# Fitting a nanobody to a plant glycosyltransferase

Let us begin with an arginine. It sat on a helix of our target, Glycosyltransferase family protein 64 C3 from Arabidopsis thaliana, and the starting nanobody surrounded it with aromatic rings and acidic side chains.

The target sequence: DPDPCDATNQREFQKLRSDQITVLINGYSEYRIPLLQTIVASYSSSSIVSSILVLWGNPSTPDQLLDQLYQNLTQYSPGSASISLIQQSSSSLNARFLPRSSVDTRAVLICDDDVEIDQRSLEFAFSVWKSNPDRLVGTFVRSHGFDLQGKEWIYTVHPDKYSIVLTKFMMMKQDYLFEYSCKGGVEMEEMRMIVDQMRNCEDILMNFVAADRLRAGPIMVGAERVRDWGDARNEEVEERVRDVGLSSRRVEHRKRRGNCIREFHRVMGKMPLMYSYGKVVNSVGEQGLCRKAGKLVFCDRD

The starting nanobody: QVQLQESGGGLVQPGGSLRLSCAASGFTFSDYWMSWVRQAPGEGREWVSDISGSGGYTYYADSVKGRFTIARDNVKNTLYLLMDSLKSDDTAVYYCARELYYDSTGEGYFDYWGQGTQVTVSS

Predicted starting complex, target first:
């Protein structure tokens, strides 16, 4: 609540809790509150979650609704994690990465209000992060690329490499909040302004920050179960709810995010994003076995 | 109270032109990306074009690129769509929508819509 960039509020990494994480989850749409409540309840039940900060980004939401949301979040979440509801003063996407004095864990999990992974996969992701604390660790990835015909950087998907972790599930060292929000001088100020102008791309900018600092790409982890309620929003097109996306906009979305990459490259004068290869999974199966009709068989058999 | 009101639709011959307008009120217009979205009879909604708050960035669906131009006047709080070289496939109700974007997977959100204006292209 005070100046989030006051450096005296930064704690040394070694003094932060190493056995738990803090979850930072965005909310905006009143119609996604039931999903948000479900996700918070799920993560709050994990022993590795110390606290959950719900960052409410819609400044127009009535106080009465926010009071009810807070009561529901605390009443229906069965775990020991502390739960906070923070109404943000603006809808800026940069605000999700503000450093906060209440974060007392080495790791933070950045996540959205419509995607959940199961508890075992959450714990596995944390194990991978603990072995790689300077890396961004997540379950959803994309890539930058260079389009030779257009002679420009683009936002894309490659089948065999990635460079960008999405805020659907992004675990990182809590220091990156300060790096993103408070450091980098005029270059970072301009890039944060680009995020505000685009109303998009804060996740890409965080990947730029991490890659530039570390000179390494992020780590993709597998999850046993992923629940992406974003698709379920399209099933229920109610006349009163217009906050679901139009699938026809995927090309525009990719172009806009590509433009963010080009703008960040222009401002920094370099491309810090680096490719990573491979996915870390919580499984050690016998090599060459496949599951066919509920039965483990060698993959080269019918 | 956020309000969006489209106008400028009508009947036009193939190859003709129209200019649509959307008057906006109840919010700081220049802070928001605005879109045109259309819906042909019996079909789903199709995103057409959008424009940044300042007007500095514009994007178009492939089906209209080169024929349609989106513009805005932040003094008059008005969004425009200039439609040239109209085809029968452009027949639809055209909606003005205010963008809200929180989804990193490419799904956009529109929190306010106008009532629409009909465009009919036929001989």
């Amino acid at each position: 609540d005070p100046d989030p960039c006051d450096a005296t509020n930064q704690r040394e990494f070694q003094k932060l809790r190493s056995d738990q994480i803090t979850v930072l989850i965005n909310g905006y749409s009143e119609y996604r509150i039931p999903l948000l409540q479900t996700i918070v309840a799920s993560y709050s039940s994990s022993s590795i979650v110390s606290s959950i900060l719900v960052l409410w980004g819609n400044p127009s939401t009535p106080d009465q609704l926010l009071d009810q949301l807070y009561q529901n979040l605390t009443q229906y979440s069965p775990g020991s994690a502390s739960i906070s509801l923070i109404q943000q003063s603006s809808s800026s996407l940069n605000a999700r990465f503000l450093p906060r004095s209440s974060v007392d864990t080495r790791a933070v999990l950045i996540c959205d209000d419509d995607v959940e992974i199961d508890q075992r996969s959450l714990e596995f992701a944390f194990s991978v992060w603990k072995s790689n604390p300077d890396r961004l660790v997540g379950t959803f990835v994309r890539s930058h690329g260079f389009d030779l015909q257009g002679k420009e950087w683009i936002y894309t998907v490659h089948p065999d490499k990635y460079s960008i972790v999405l805020t659907k599930f992004m675990m990182m060292k809590q220091d990156y909040l300060f790096e993103y929000s408070c450091k980098g001088g005029v270059e970072m100020e301009e890039m944060r302004m680009i995020v505000d102008q685009m109303r998009n791309c804060e996740d890409i900018l965080m990947n730029f920050v991490a890659a530039d600092r570390l000179r390494a790409g992020p780590i993709m982890v597998g999850a046993e179960r992923v629940r992406d309620w974003g698709d379920a929003r399209n099933e229920e097109v109610e006349e009163r709810v217009r906050d679901v996306g139009l699938s026809s906009r995927r090309v525009e979305h990719r172009k806009r995010r590509g433009n963010c990459i080009r703008e960040f490259h222009r401002v920094m004068g370099k491309m810090p994003l680096m490719y990573s290869y491979g996915k870390v999974v919580n499984s050690v199966g016998e090599q060459g076995l496949c599951r066919k009709a509920g039965k483990l068989v060698f993959c080269d058999r019918d | 109270q956020v309000q969006l009101q489209e106008s400028g639709g009508g009947l036009v011959q193939p190859g003709g032109s129209l200019r649509l307008s959307c008057a906006a009120s109840g919010f700081t217009f220049s802070d928001y990306w605005m879109s045109w979205v259309r819906q042909a009879p019996g079909e789903g909604r199709e995103w057409v074009s959008d424009i940044s708050g300042s007007g500095g960035y514009t994007y178009y669906a492939d089906s209209v690129k080169g024929r349609f131009t989106i513009a805005r006047d932040n003094v008059k709080n008005t969004l425009y769509l200039l439609m040239d070289s109209l085809k029968s496939d452009d027949t639809a109700v055209y909606y003005c929508a205010r963008e809200l974007y929180y989804d990193s997977t490419g799904e956009g959100y529109f929190d306010y819509w106008g009532q629409g204006t009909q465009v009919t292209v036929s001989s």

All structures and outcomes here were computed by comparing predicted interfaces, and none was measured. Numbering is sequential along each chain, not an antibody scheme.

That arginine was the target's Arg256. The binder's Trp33 and Tyr59 lay against it, while its Asp50 and Glu99 supplied salt bridges. Each round made substitutions in the current lead, the best nanobody so far.

## Round 1: serine 104 to threonine, threonine 105 to serine

In the binder's CDR3 loop, Ser104 hydrogen-bonded through its backbone to target His253, and Thr105 rested against target Lys168. Swapping them left predicted binding about the same. Both new residues only grazed the target, and the swap, which merely moved a methyl group, was not kept.

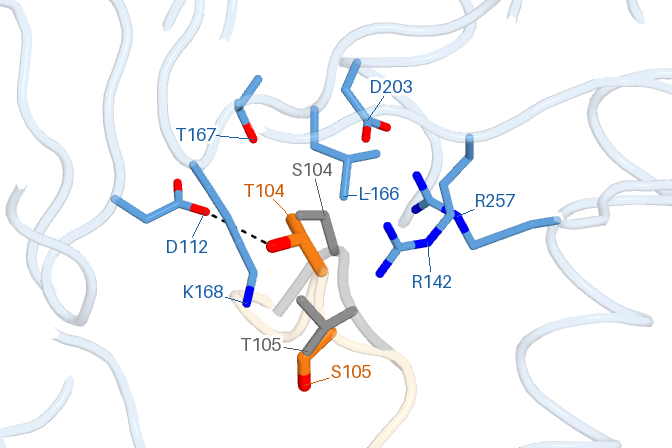
Serine 104 to threonine and threonine 105 to serine, with old side chains gray, new ones orange, and target residues, including Thr167 and Lys168, blue. Dashes in these pictures mark polar contacts in a single prediction; the text counts only contacts that most of the models share.

## Round 2: serine 104 to glutamate, threonine 105 to serine

The same contacts, with target His253 and Lys168, were in play. The variant was predicted to bind about equally well and was set aside. Binder Glu104 hydrogen-bonded to target Thr167, and Ser105 to the backbone of target Gly230. However, the glutamate also approached the target's Asp112, Glu202 and Asp203, so repulsion may have offset those gains.

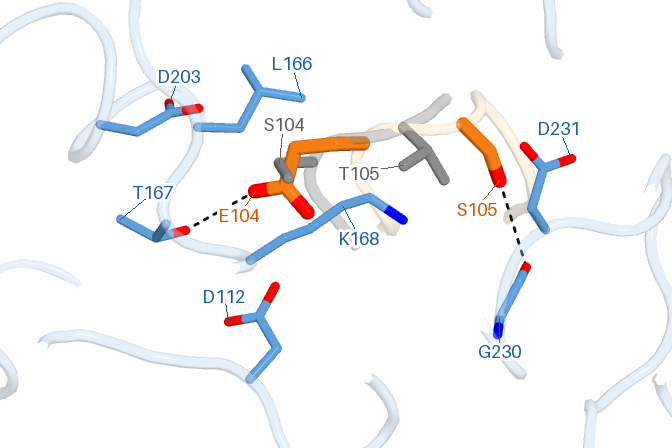
Serine 104 to glutamate and threonine 105 to serine, with target Asp112, Thr167, Asp203 and Gly230.

## Round 3: aspartate 103 to glutamate, threonine 105 to serine

Binder Asp103 sat near the like-charged target Asp114, while Thr105 met target Lys168. Predicted stability hardly changed, and the starting design stayed. The longer Glu103 formed a salt bridge with target Arg32 but lay near target Asp113 and Asp114, perhaps balancing attraction against repulsion.

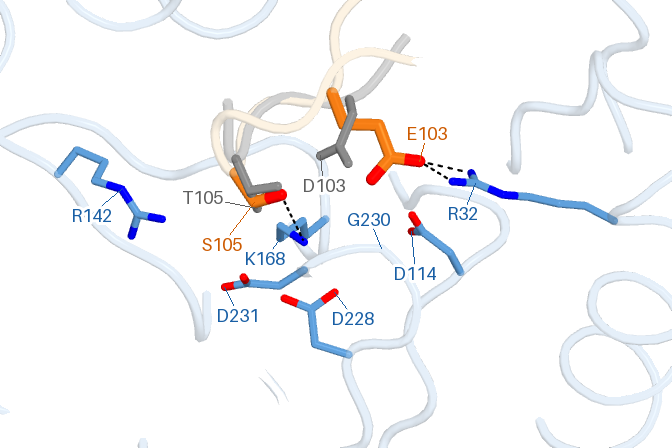
Aspartate 103 to glutamate and threonine 105 to serine, with target Arg32, Asp114 and Lys168.

## Round 4: tyrosine 101 to leucine, threonine 105 to serine

Tyr101, also in CDR3, only brushed target Leu93 and Arg199, while Thr105 leaned on target Lys168. Together, these substitutions were predicted to stabilize the complex slightly, and both entered the current lead.

In a shifted pose, Leu101 nestled against target Tyr28, Ser91 and Arg199, Ser105 made little contact, and binder Asp103 no longer sat close to target Asp114. Better packing or reduced repulsion could explain the gain, though this round did not separate the substitutions.

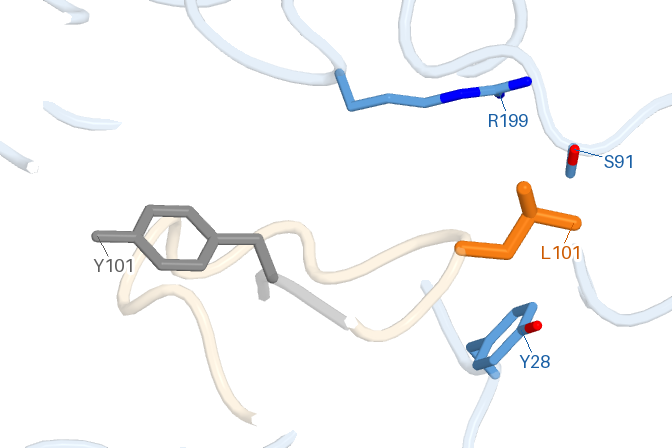
Tyrosine 101 to leucine, the old binder overlaid on the new pose, with target Tyr28, Ser91 and Arg199.

## Round 5: leucine 101 to tyrosine, serine 105 to arginine

Leu101 now touched target Tyr28, Ser91 and Arg199, and Ser105 skimmed target Arg32 and Asp114. Replacing them gave a poorer predicted binder, which was dropped. Of leucine's partners, tyrosine retained only Arg199. Binder Arg105 paired with target Asp114 but approached target Arg32 and Lys168, so lost packing and repulsion were both plausible causes.

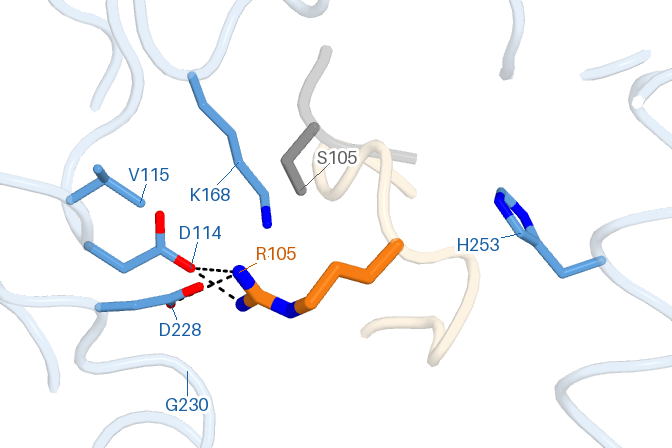
Serine 105 to arginine, the old binder overlaid on the new pose, with target Asp114 and Lys168.

## Round 6: leucine 101 to tyrosine, serine 105 to tyrosine

Again we started from leucine against target Tyr28, Ser91 and Arg199, and a scarcely engaged serine. This variant was predicted to bind more weakly, so the current lead stood. Binder Tyr105 reached target Arg142, Lys168 and Asp231, but the pose moved, Tyr101 turned to target Arg32, and binder Tyr102 left target Tyr28 and Leu93. The added bulk may have displaced the loop.

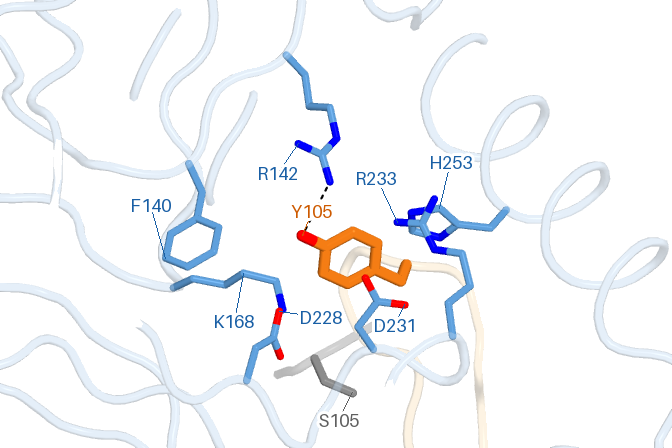
Serine 105 to tyrosine, the old binder overlaid on the new pose, with target Arg142, Lys168 and Asp231.

## Round 7: tyrosine 59 to glutamine

Over in CDR2, Tyr59 lay along the target's Glu252, Lys255 and Arg256 and hydrogen-bonded to its Asn259. With glutamine, the nanobody was predicted to bind more tightly, and it became the current lead.

Gln59 kept the Asn259 bond and added hydrogen bonds to target Glu252 and the backbone of target Arg256. Nearby, binder Tyr57 gained a bond to target Glu263. A flexible amide, able to donate and accept hydrogen bonds, probably suited this polar helix.

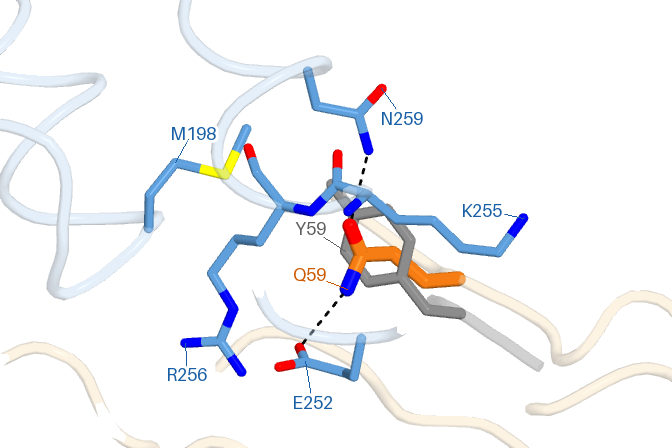
Tyrosine 59 to glutamine, with target Glu252, Lys255, Arg256 and Asn259.

## Round 8: glutamine 59 to tyrosine, leucine 101 to tyrosine, serine 104 to arginine

In the current lead, Gln59 bonded to that helix, Leu101 touched target Arg199, and Ser104 touched target Asn26. The combination was predicted to destabilize the complex and was discarded. As the pose shifted, binder Arg104 found a salt bridge with target Glu202 but also like charge at target Arg96. The hydrogen bonds gained in round 7 disappeared, which may have contributed.

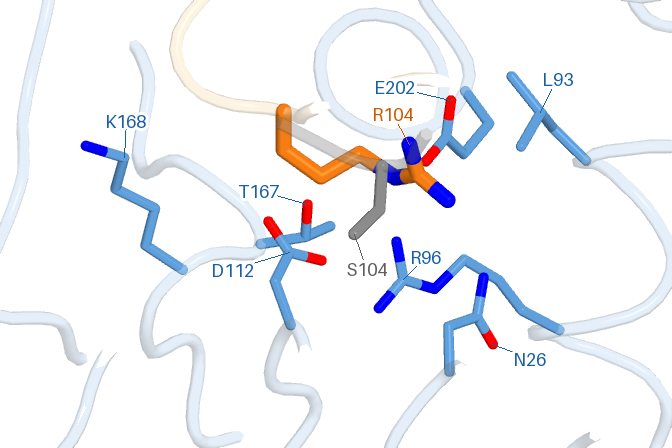
Serine 104 to arginine, the old binder overlaid on the new pose, with target Asn26, Arg96 and Glu202.

## Round 9: glutamine 59 to tyrosine, leucine 101 to arginine

Gln59 held target Glu252, Arg256 and Asn259, while Leu101 rested on target Arg199. Their replacement yielded a poorer predicted binder, and neither substitution was kept. In the altered pose, Arg101 sat near target Arg249 and Arg256. Repulsion there probably compounded the loss of glutamine's extra hydrogen bonds.

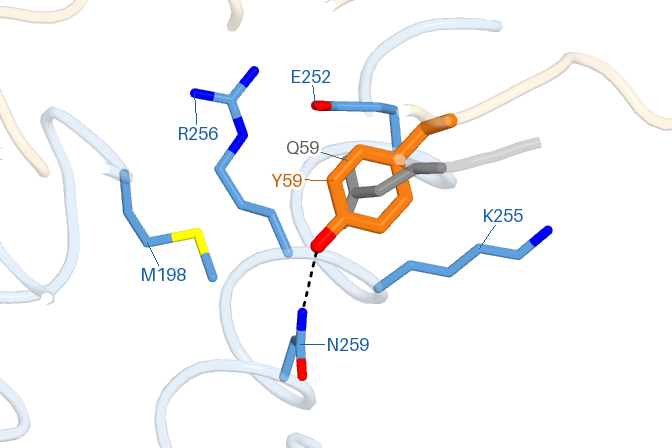
Glutamine 59 to tyrosine, with target Met198, Glu252, Arg256 and Asn259.

## Round 10: glutamine 59 to tyrosine, leucine 101 to glutamate

What about the opposite charge? Starting from the same contacts with the target's helix and Arg199, this pair was predicted to bind far worse, leaving the current lead in place. The pose shifted, Tyr59 made no hydrogen bond to target Asn259, and Glu101 lay against target Tyr28 without a salt bridge. An unpaired charge may have been costly there.

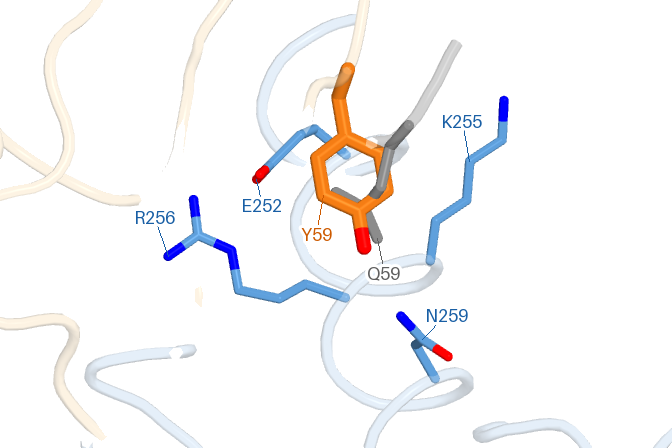
Glutamine 59 to tyrosine, with target Glu252, Lys255, Arg256 and Asn259.

## Round 11: glutamine 59 to tyrosine, leucine 101 to tyrosine

Here the helix-bound glutamine and the leucine on target Arg199 both reverted to tyrosine. The complex was predicted to be greatly destabilized, and the variant was dropped. Tyr101 met target Tyr28 and hydrogen-bonded to target Arg32, but the pose moved and binder Trp47 lost its backbone bond to target Ser248. This design differed from round 4's only at position 101, and its larger deficit suggested that leucine mattered.

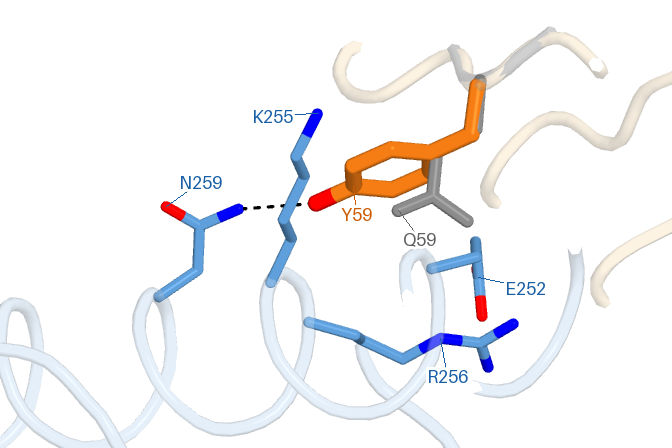
Glutamine 59 to tyrosine, the old binder overlaid on the new pose, with target Glu252 and Asn259.

## Round 12: glutamine 59 to tryptophan, leucine 101 to tyrosine

Once more, the outgoing residues contacted the target's helix and Arg199. The result was a far poorer predicted binder and went no further. Trp59 covered target Met198 and bonded to target Glu252, while Tyr101 bonded to target Arg32 and Asp113. Yet the binder's framework residues Arg45 and Trp47 lost backbone bonds to target Gly245 and Ser248. The larger rings may have unseated the framework.

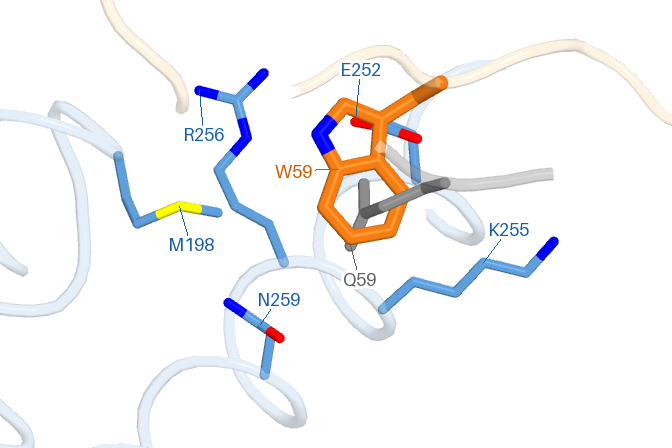
Glutamine 59 to tryptophan, with target Met198, Glu252, Lys255 and Arg256.

## Round 13: glutamine 59 to phenylalanine, aspartate 103 to glycine, serine 104 to glycine, glycine 106 to lysine, tyrosine 109 to tryptophan

Beforehand, Gln59 bonded to the helix, Asp103 paired with target Arg32, and Ser104 touched target Asn26. The Gly106 backbone bonded to target His253, while Tyr109 made only glancing contacts. The new design was predicted to bind slightly better and became the current lead.

The pose shifted, placing Phe59 against target Met198, Lys255, Arg256 and Asn259, and Trp109 against target Val244, Arg249 and Glu252. The Lys106 backbone bonded to target Arg32, and the glycines made little or no contact. Added packing may have outweighed lost polar contacts, but no single substitution could be credited.

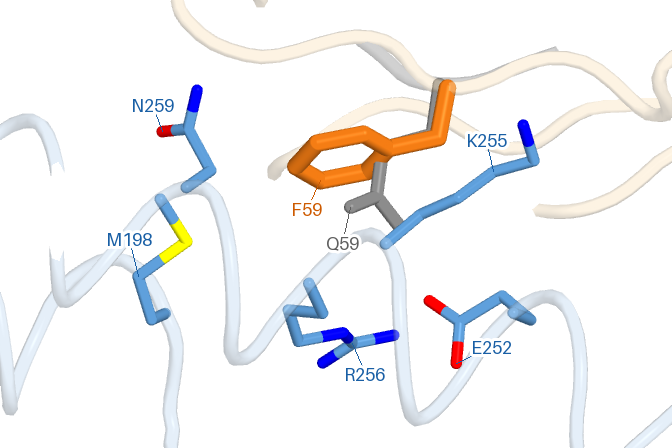
Glutamine 59 to phenylalanine, with target Met198, Lys255, Arg256 and Asn259.

## Round 14: serine 105 to aspartate, tryptophan 109 to tyrosine, tyrosine 112 to histidine

In CDR3, Ser105 and Tyr112 had no lasting partners, whereas Trp109 covered target Val244, Arg249 and Glu252. The variant was predicted to bind slightly more weakly and was not adopted. In a changed pose, Asp105 formed salt bridges with target Arg142 and Arg257, but Tyr109 merely grazed target Val241, and binder His112 stayed unengaged. Losing tryptophan's broad surface perhaps cost more than the bridges returned.

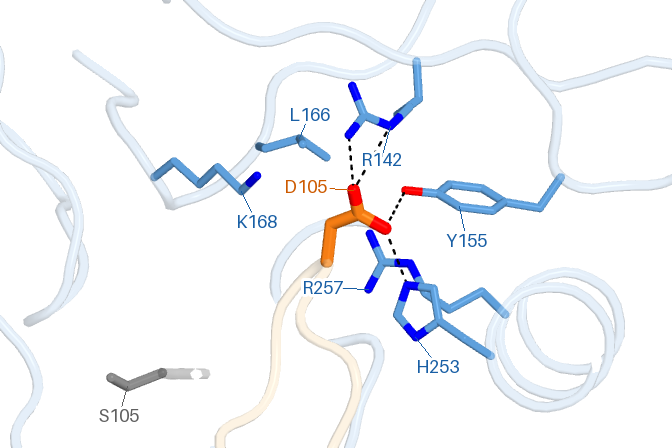
Serine 105 to aspartate, the old binder overlaid on the new pose, with target Arg142, His253 and Arg257.

## What this target wanted

The best design came from round 13 and was a far better predicted binder than the start. It carried Phe59, Leu101, Gly103, Gly104, Ser105, Lys106 and Trp109.

Its sequence: QVQLQESGGGLVQPGGSLRLSCAASGFTFSDYWMSWVRQAPGEGREWVSDISGSGGYTFYADSVKGRFTIARDNVKNTLYLLMDSLKSDDTAVYYCARELLYGGSKEGWFDYWGQGTQVTVSS

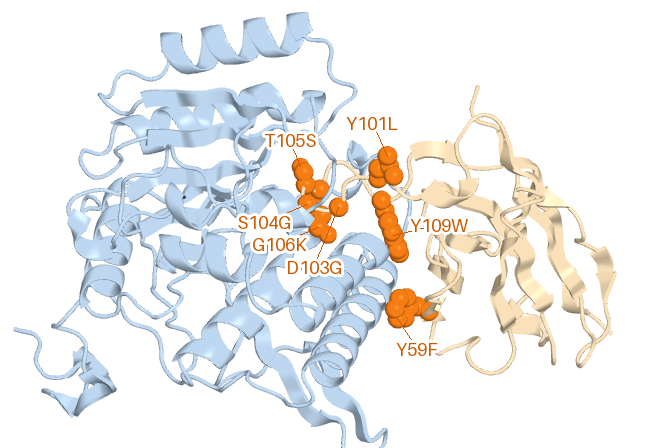
The whole final complex, target pale blue and binder pale orange, with side chains that differ from the start as orange spheres.

The predictions favored surrounding target Arg256 with the binder's acidic Asp50 and Glu99 and aromatic Trp33. Around that core, binder Arg45 and Trp47 made backbone bonds, Asp62 paired with target Lys255, Tyr57 bonded to target Glu263, and Tyr102 rested on target Tyr28 and Leu93.

At binder position 59, they favored glutamine over tyrosine, or phenylalanine alongside the remodelled CDR3. At 101 they favored leucine against target Arg199, and at 109, more tentatively, a broad tryptophan ring.

They argued against replacing that leucine with tyrosine or a charged residue, although those substitutions always came with others. Nor did they reward designs placing new charged side chains at binder positions 103 to 105, where the target mixed acids with bases. Above all, they disfavored gaining a local contact at the expense of the framework's hold on the target.